Client: The target is the RelE protein from Nitrosopumilaceae: MKWTAIWSPRAQIELDKLPPEDIKRILKKTDDVEENPFLYLERLINSPFFKFRVGYYRIIVDVVNDKLMLHLLKVKKRSRVYD

The starting nanobody is: QVQLVESGGGLVQAGGSLRLSCAASGNIHDIISMGWYRQTPGSQRELVATILLVGDFAAGNTNYVDSVKGRFTISGDNAKNTVYLQMSSLKPEDTAVYYCNLIEDDDYGDDLDNYWGQGTQVTVSS

The predicted pose of the binder on its target:
């Protein structure tokens, strides 16, 4: 089955602010998720939404099963990453 | 935290209409979705309708359970943090307590925050 990931306008803005290397890694992972979403998507607790991980980033996803679409709603970085 | 207040429930004859409203207040950060669920005694809460408030996706902006498609319409007002459910062609089977739901991202942790209202009774007489 072929799934299509679509970035919301807001999520695209968030993505574009990231370091170029992180953007590249997120986009590459998004391609993998499109090929086989069930390998990477984790359901968020007490919600109909999913996420997938790329390093310290989480991408929030709304899965539209009847259209084989993945709506990428938000790019989230852990706010408590300490280095 | 976030408070949800439902209104617009009541008693209506079959074939009638009702409009539910849910206003969110309190310390709201970044709303992802709002929606309506319903529950009858002895059953789990059932999704009725949801609306995404994060983005503008034409194909994925609203979602409905099959039994209400064509009869119920969810809409939202982002400026008022309010969601509405217009219910038409009501059937006795629509009798339930209707709960407002809000899902938000507060930028902490790995999960989203999920809030529920107290519920409003909808009763459809035959």
């Amino acid at each position: 089955m072929k799934w299509t990931a679509i970035w919301s306008p807001r999520a695209q803005i968030e993505l574009d602010k990231l370091p170029p290397e992180d953007i590249k890694r997120i986009l590459k992972k998004t391609d993998d998720v499109e090929e086989n979403p069930f390998l990477y998507l984790e359901r968020l607790i007490n919600s109909p939404f999913f996420k997938f991980r790329v390093g310290y980033y989480r991408i929030i996803v709304d899965v539209v099963n009847d259209k084989l679409m993945l709506h990428l709603l938000k790019v989230k970085k852990r706010s408590r990453v300490y280095d | 935290q976030v408070q949800l207040v439902e209104s617009g429930g009541g008693l209506v004859q079959a074939g009638g209409s009702l409009r539910l409203s849910c206003a969110a207040s309190g310390n709201i950060h970044d709303i992802i979705s709002m929606g309506w669920y319903r529950q009858t005694p002895g059953s789990q809460r059932e999704l009725v309708a949801t609306i995404l408030l994060v983005g503008d996706f034409a194909a994925g902006n609203t979602n409905y359970v099959d039994s209400v498609k064509g009869r119920f319409t969810i809409s939202g007002d982002n400026a008022k943090n309010t969601v509405y459910l217009q219910m038409s062609s009501l059937k006795p089977e629509d009798t339930a307590v209707y709960y407002c739901n809000l899902i938000e991202d507060d930028d902490y942790g790995d999960d989203l925050d999920n809030y529920w209202g107290q519920g409003t009774q909808v009763t459809v007489s035959s």

Consultant: Every structure and binding effect here is inferred by computation, not measured.

Client: Numbering sequentially, take nanobody Ser33 to Glu, Phe57 to Tyr, Asp111 to Met and Leu112 to Trp. True or false: this design binds less tightly than the start, our reference.

Consultant: True, predicted binding is far weaker, with no reliable pose. In the reference, Ser33 and Leu112 touch target Phe49, Asp111 meets target Ile45, and Phe57 lies against target Ile6, Trp7, Ser8, His71 and Leu73. Added charge and bulk may crowd Phe49.

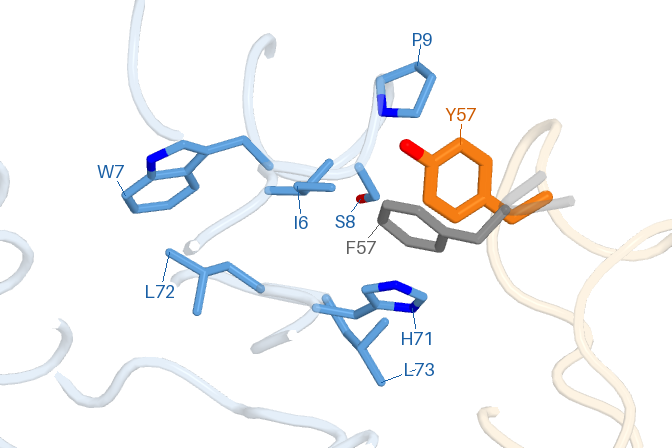
Phe57 to Tyr, overlaid on the reference pose near target Trp7 and His71, with old side chain gray, new orange and target blue. Each close-up shows one of several predicted models, with close polar atoms joined by dashes; a bond that most other predictions lack is treated as absent in the text.

Client: Could Leu52 to Val with Asp105 to Glu weaken the interaction?

Consultant: Yes, it likely does, and the pose becomes uncertain. Leu52 in CDR2 rests on target Phe49 and Leu73, while Asp105 in CDR3 forms salt bridges with target Lys74 and Lys76. Both changes keep the chemistry but alter reach, so length may matter.

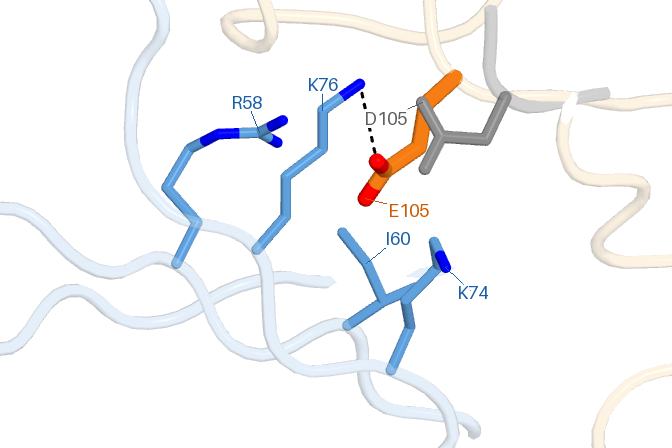
Asp105 to Glu beside target Lys74 and Lys76.

Client: Do Leu52 to Val, Asp107 to Tyr, Asp110 to Glu and Leu112 to Lys affect binding at all?

Consultant: Yes, the prediction is much weaker, without a dependable placement. Asp107 normally pairs with target Lys74, and Asp110 with target Arg53 and Arg58. Lys112 would bring charge to hydrophobic target Leu44 and Phe49, one of several possible causes.

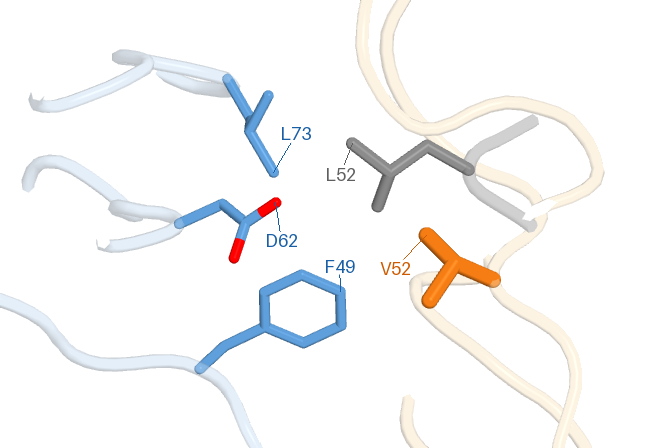
Leu52 to Val near target Phe49 and Leu73.

Client: True or false: Ile32 to Gln, Asp105 to Gly, Asp110 to Glu and Leu112 to Ile loosen binding.

Consultant: True, greatly, in a prediction that settles on no clear pose. Gly105 cannot form salt bridges, and Gln32 in CDR1 makes a contact with target Phe49 polar. The other changes are subtler, but not necessarily harmless.

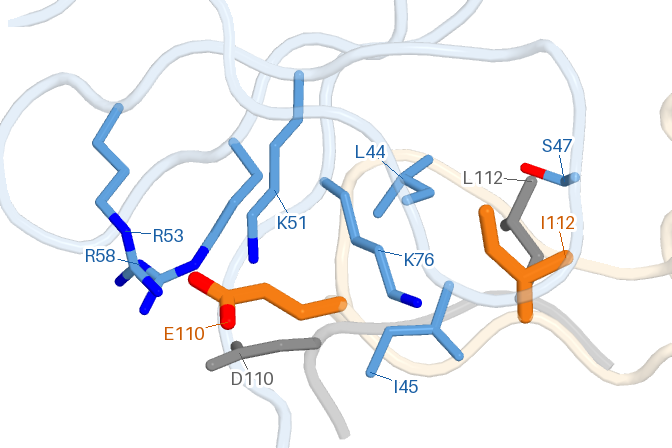
Asp110 to Glu and Leu112 to Ile, overlaid on the reference pose near target Leu44, Arg53 and Arg58.

Client: Could Ile32 to Thr, Gly55 to Tyr, Ile103 to Asn and Gly109 to Arg weaken the interaction?

Consultant: Yes, a large loss is predicted, with no trustworthy pose. Both isoleucines cover target Phe49, which polar replacements probably do less well. Tyr55 adds bulk near target Ser8, and Arg109 puts positive charge where the backbone bonds to target Lys76.

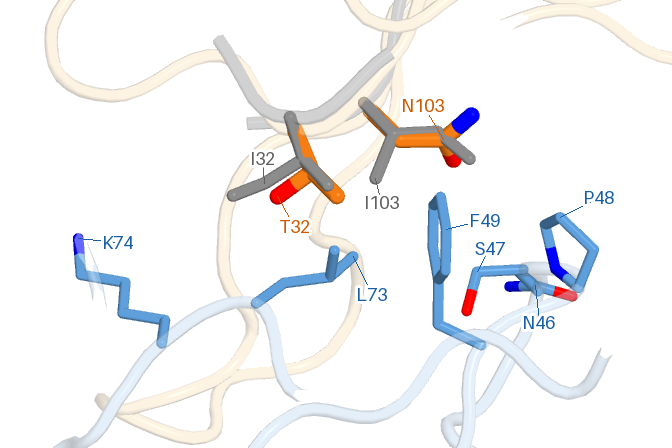
Ile103 to Asn and Ile32 to Thr, overlaid on the reference pose around target Phe49.

Client: Do Ala58 to Ser, Glu104 to Asp, Asp107 to Gly and Gly109 to Ser do anything?

Consultant: Not really; predicted binding is similar, so the reference stays. Positions 58 and 104 make no lasting contact either way, and Ser109 keeps the backbone hydrogen bond to target Lys76. Gly107 gives up a salt bridge to target Lys74, which seems dispensable.

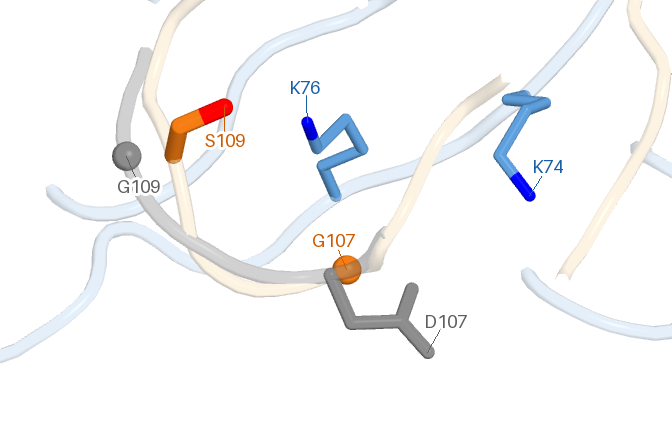
Gly109 to Ser and Asp107 to Gly near target Lys74 and Lys76.

Client: True or false: Leu53 to Met with Gly109 to Ser binds less tightly than the reference.

Consultant: False; it is predicted to bind more tightly and becomes the reference. Leu53 has no steady contact, whereas the backbones of Met53 and Ile31 now hydrogen-bond to target Arg10. Val54 shifts from target Leu73 to Ser8, and Ser109 still holds target Lys76. Better seating around Arg10 may explain it, though neither change is tested alone.

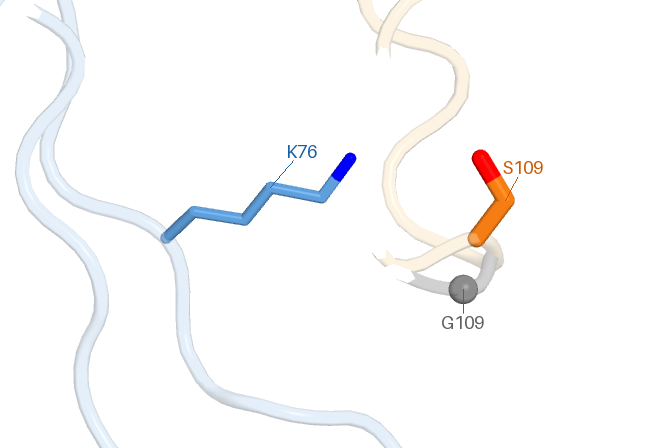
Gly109 to Ser beside target Lys76.

Client: Could Asp110 to Gln with Leu112 to Asp weaken the interaction?

Consultant: Yes, the modelled loss is severe and the pose unresolved. Gln110 cannot keep the salt bridge, which in this reference goes to target Arg78. Asp112 would press a carboxylate against target Leu44 and Phe49, and burying charge is usually costly.

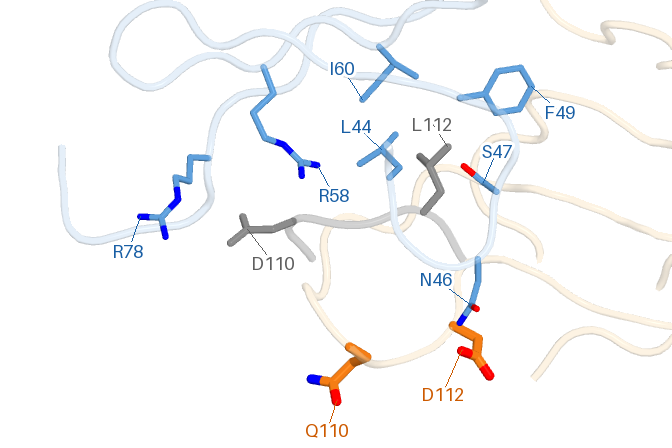
Leu112 to Asp and Asp110 to Gln, overlaid on the reference pose near target Leu44, Phe49 and Arg78.

Client: Does Gly55 to Val with Leu112 to Phe affect binding?

Consultant: Yes, it is predicted to weaken it greatly. Phe112 keeps target Leu44 and Phe49 and adds Ile60, while Val55 meets target Ser8. But Ile31 loses its bond to target Arg10, and Val54 and Asp105 lose packing. The added bulk may shift the loops.

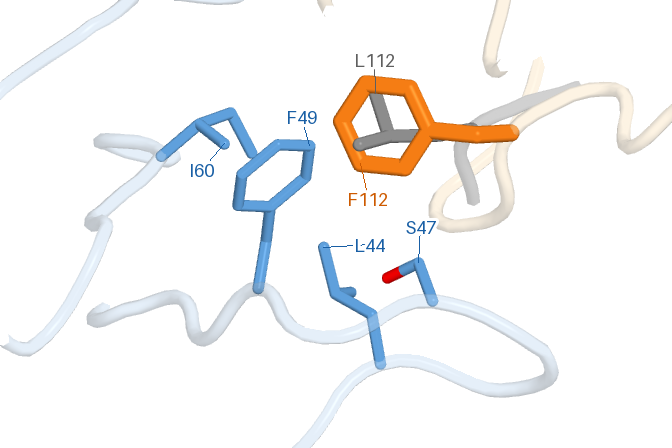
Leu112 to Phe among target Leu44, Phe49 and Ile60.

Client: True or false: Ile32 to Thr, Gly55 to Ile, Ser109 to Asp and Leu112 to Phe loosen binding.

Consultant: True, the computed drop is large, with no convincing pose. Thr32 offers target Phe49 and Lys74 less hydrophobic surface, and positions 55 and 112 again grow. Ser109 bonds to target Lys76 through its backbone, so Asp's effect is unclear.

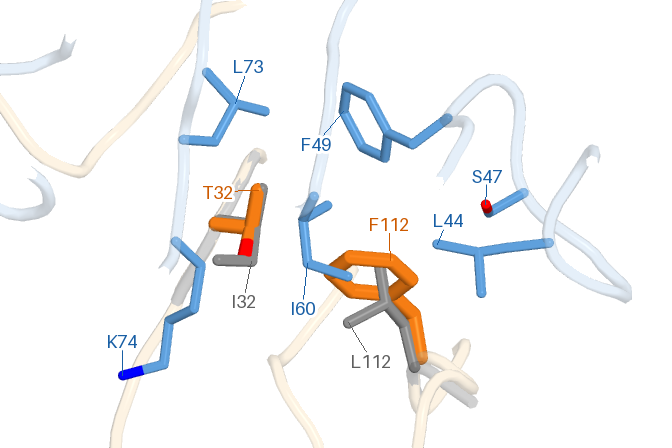
Leu112 to Phe and Ile32 to Thr, overlaid on the reference pose around target Phe49.

Client: Could Asp105 to Gln with Asp111 to Phe weaken the interaction?

Consultant: Yes, it likely does. Gln105 touches target Ile60 and Lys76 but forfeits both salt bridges, and Phe111 only grazes target Ile45, where Asp111 packs. Ser109's hydrogen bond also goes. Asp107 picks up target Lys76, apparently without compensating.

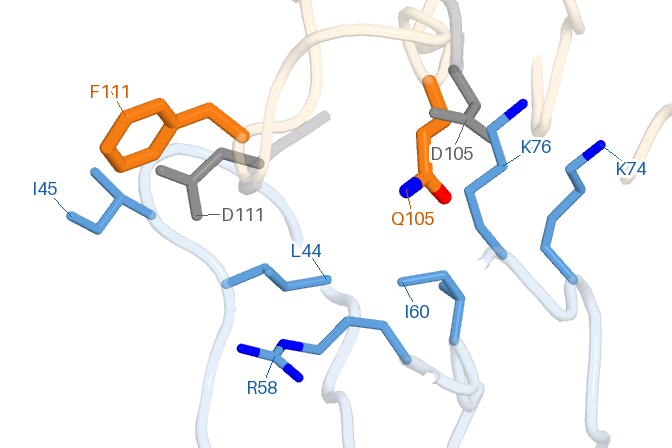
Asp105 to Gln and Asp111 to Phe near target Ile45, Lys74 and Lys76.

Client: Does Val54 to Ala with Asn114 to Gln do anything?

Consultant: Yes, predicted binding weakens. Ala54 loses valine's contact with target Ser8 and merely brushes Arg10, which also loses its bond from nanobody Ile31. Gln114 still bonds to target Asn46's backbone but packs less. Alanine may be too small here.

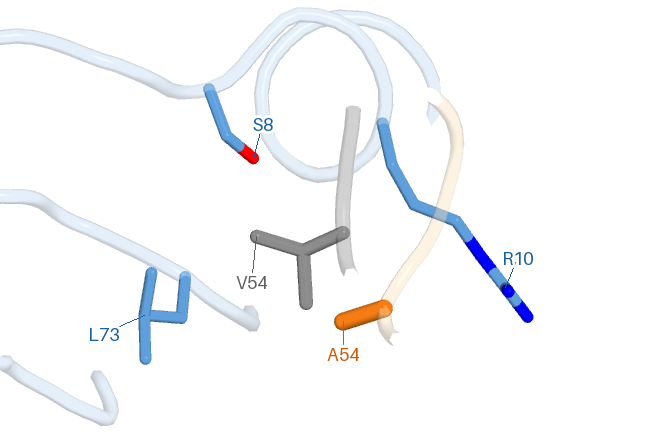
Val54 to Ala near target Ser8, Arg10 and Leu73.

Client: True or false: Met53 to Tyr with Phe57 to Thr binds less tightly.

Consultant: True, according to the prediction. Neither new residue holds a steady contact, so the bond to target Arg10 goes, along with packing on target Ile6, Ser8, His71 and Leu73. Threonine may be too short and polar for that surface.

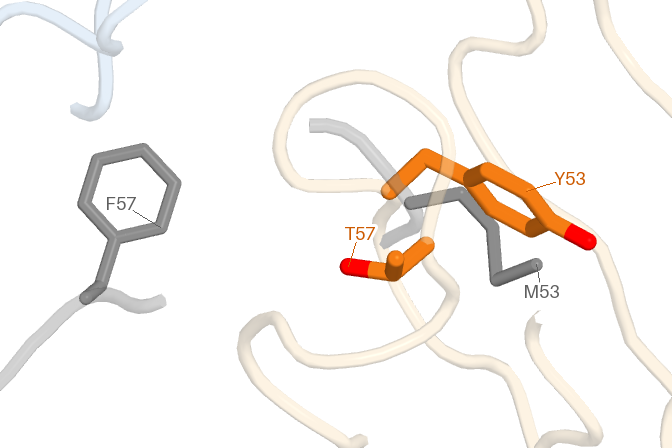
Phe57 to Thr and Met53 to Tyr, with the reference overlaid on the new pose and no target residue close enough to draw.

Client: Could Ile31 to Pro with Asn114 to Val weaken the interaction?

Consultant: Unlikely; it should stay similar, and neither change is kept. Pro31 preserves the backbone bond to target Arg10. Val114 gives up the hydrogen bond and most contact with target Asn46, suggesting these matter little.

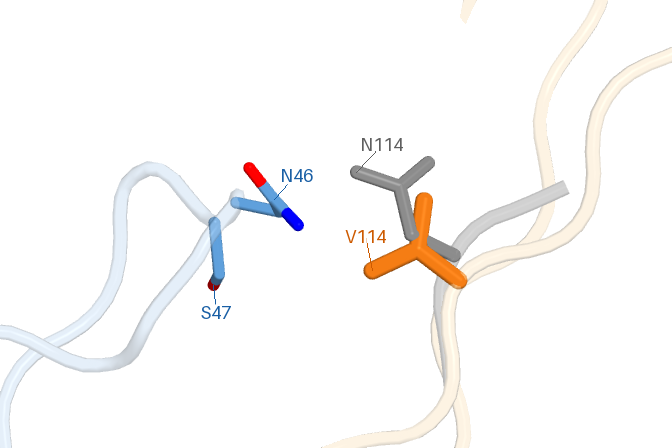
Asn114 to Val beside target Asn46 and Ser47.

Client: Does Val54 to Thr alone do anything?

Consultant: Not really; it is predicted to be neutral, so valine stays. Thr54 trades target Ser8 for Leu73 and a backbone-to-backbone bond with target Arg10. Threonine has nearly valine's shape, which may count more than polarity.

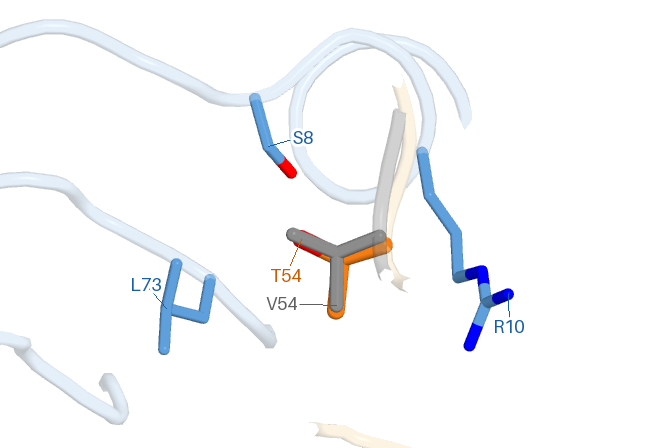
Val54 to Thr near target Ser8, Arg10 and Leu73.

Client: True or false: Ile103 to Tyr loosens binding.

Consultant: False; predicted binding tightens, making this the reference. Tyr103 covers the same target Ser47, Pro48 and Phe49, perhaps more fully with its broad ring. Asp111 gains target Leu44, while Asn114 lets go of target Asn46.

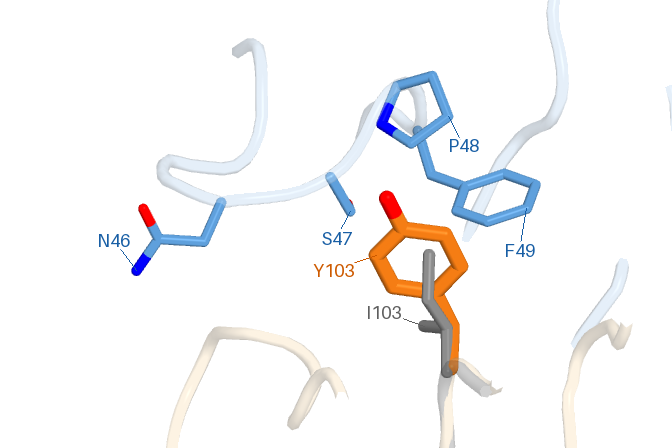
Ile103 to Tyr against target Ser47, Pro48 and Phe49.

Client: Could Phe57 to Leu, Tyr103 back to Ile, Glu104 to Phe and Asp107 to Gly weaken the interaction?

Consultant: Unlikely; they should strengthen it, and this becomes the reference. Leu57 keeps only target Ser8 and His71, Ile103 loses target Pro48, and positions 104 and 107 have no steady contact before or after. Asp30 gains packing on target Arg10, and Asn114 regains target Asn46. These contacts don't clearly explain the gain.

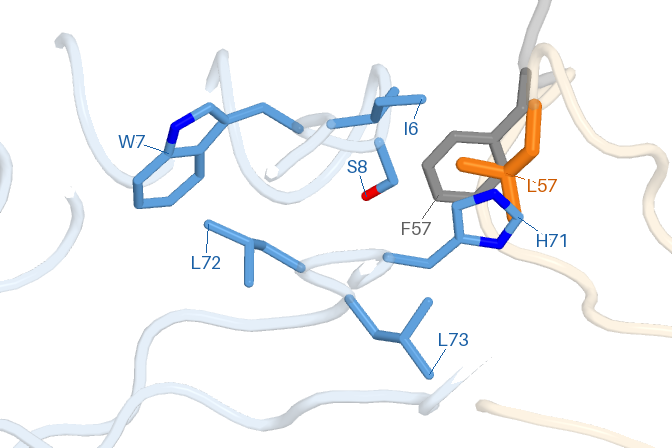
Phe57 to Leu near target Ser8, His71 and Leu73.

Client: Does Val54 to Ile affect binding?

Consultant: Yes, it is predicted to weaken it. In this reference, Val54 touches target Ser8, Arg10 and Leu73 and bonds to Arg10's backbone. Ile54 loses Ser8 and that bond, so one extra carbon may push the loop away.

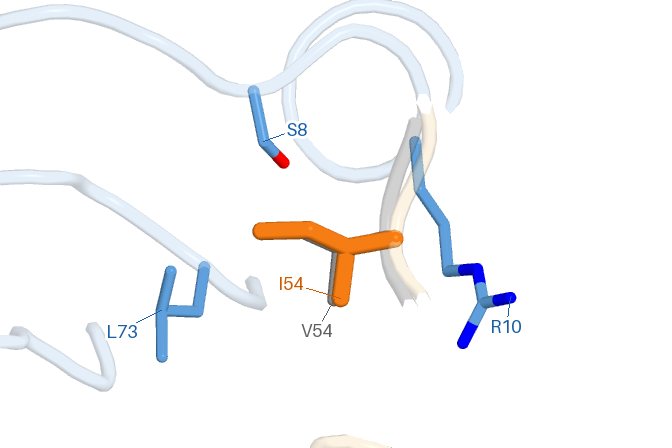
Val54 to Ile near target Ser8, Arg10 and Leu73.

Client: Which design is best overall?

Consultant: The one carrying Leu53 to Met, Phe57 to Leu, Glu104 to Phe, Asp107 to Gly and Gly109 to Ser. Its predicted binding far exceeds the start's, with a moderately confident interface: QVQLVESGGGLVQAGGSLRLSCAASGNIHDIISMGWYRQTPGSQRELVATILMVGDLAAGNTNYVDSVKGRFTISGDNAKNTVYLQMSSLKPEDTAVYYCNLIFDDGYSDDLDNYWGQGTQVTVSS

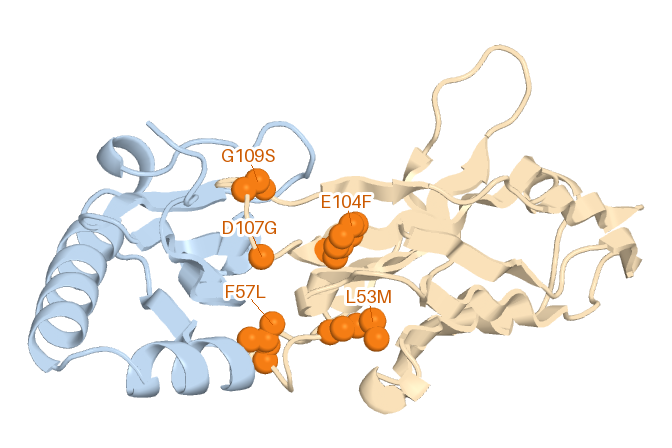
The final complex, target pale blue and nanobody pale orange, with changed side chains as orange spheres.

Client: What does this target want from a binder?

Consultant: The predictions favor hydrophobic cover for target Phe49, from nanobody Ile32, Leu52, Leu112 and Ile or Tyr at 103. Target Lys74 and Lys76 suit a short acid at 105, with Asp30 also pairing with Lys74. Target Arg10 takes backbone bonds from nanobody positions 31, 53 and 54, where 54 does best at valine's size. Leu or Phe at 57 covers target Ser8 and His71, while 107 and 114 seem tolerant.

The predictions disfavor adding charge or polarity around target Phe49, enlarging Gly55, and replacing Leu112 or Asp105, though those warnings all come from combined changes.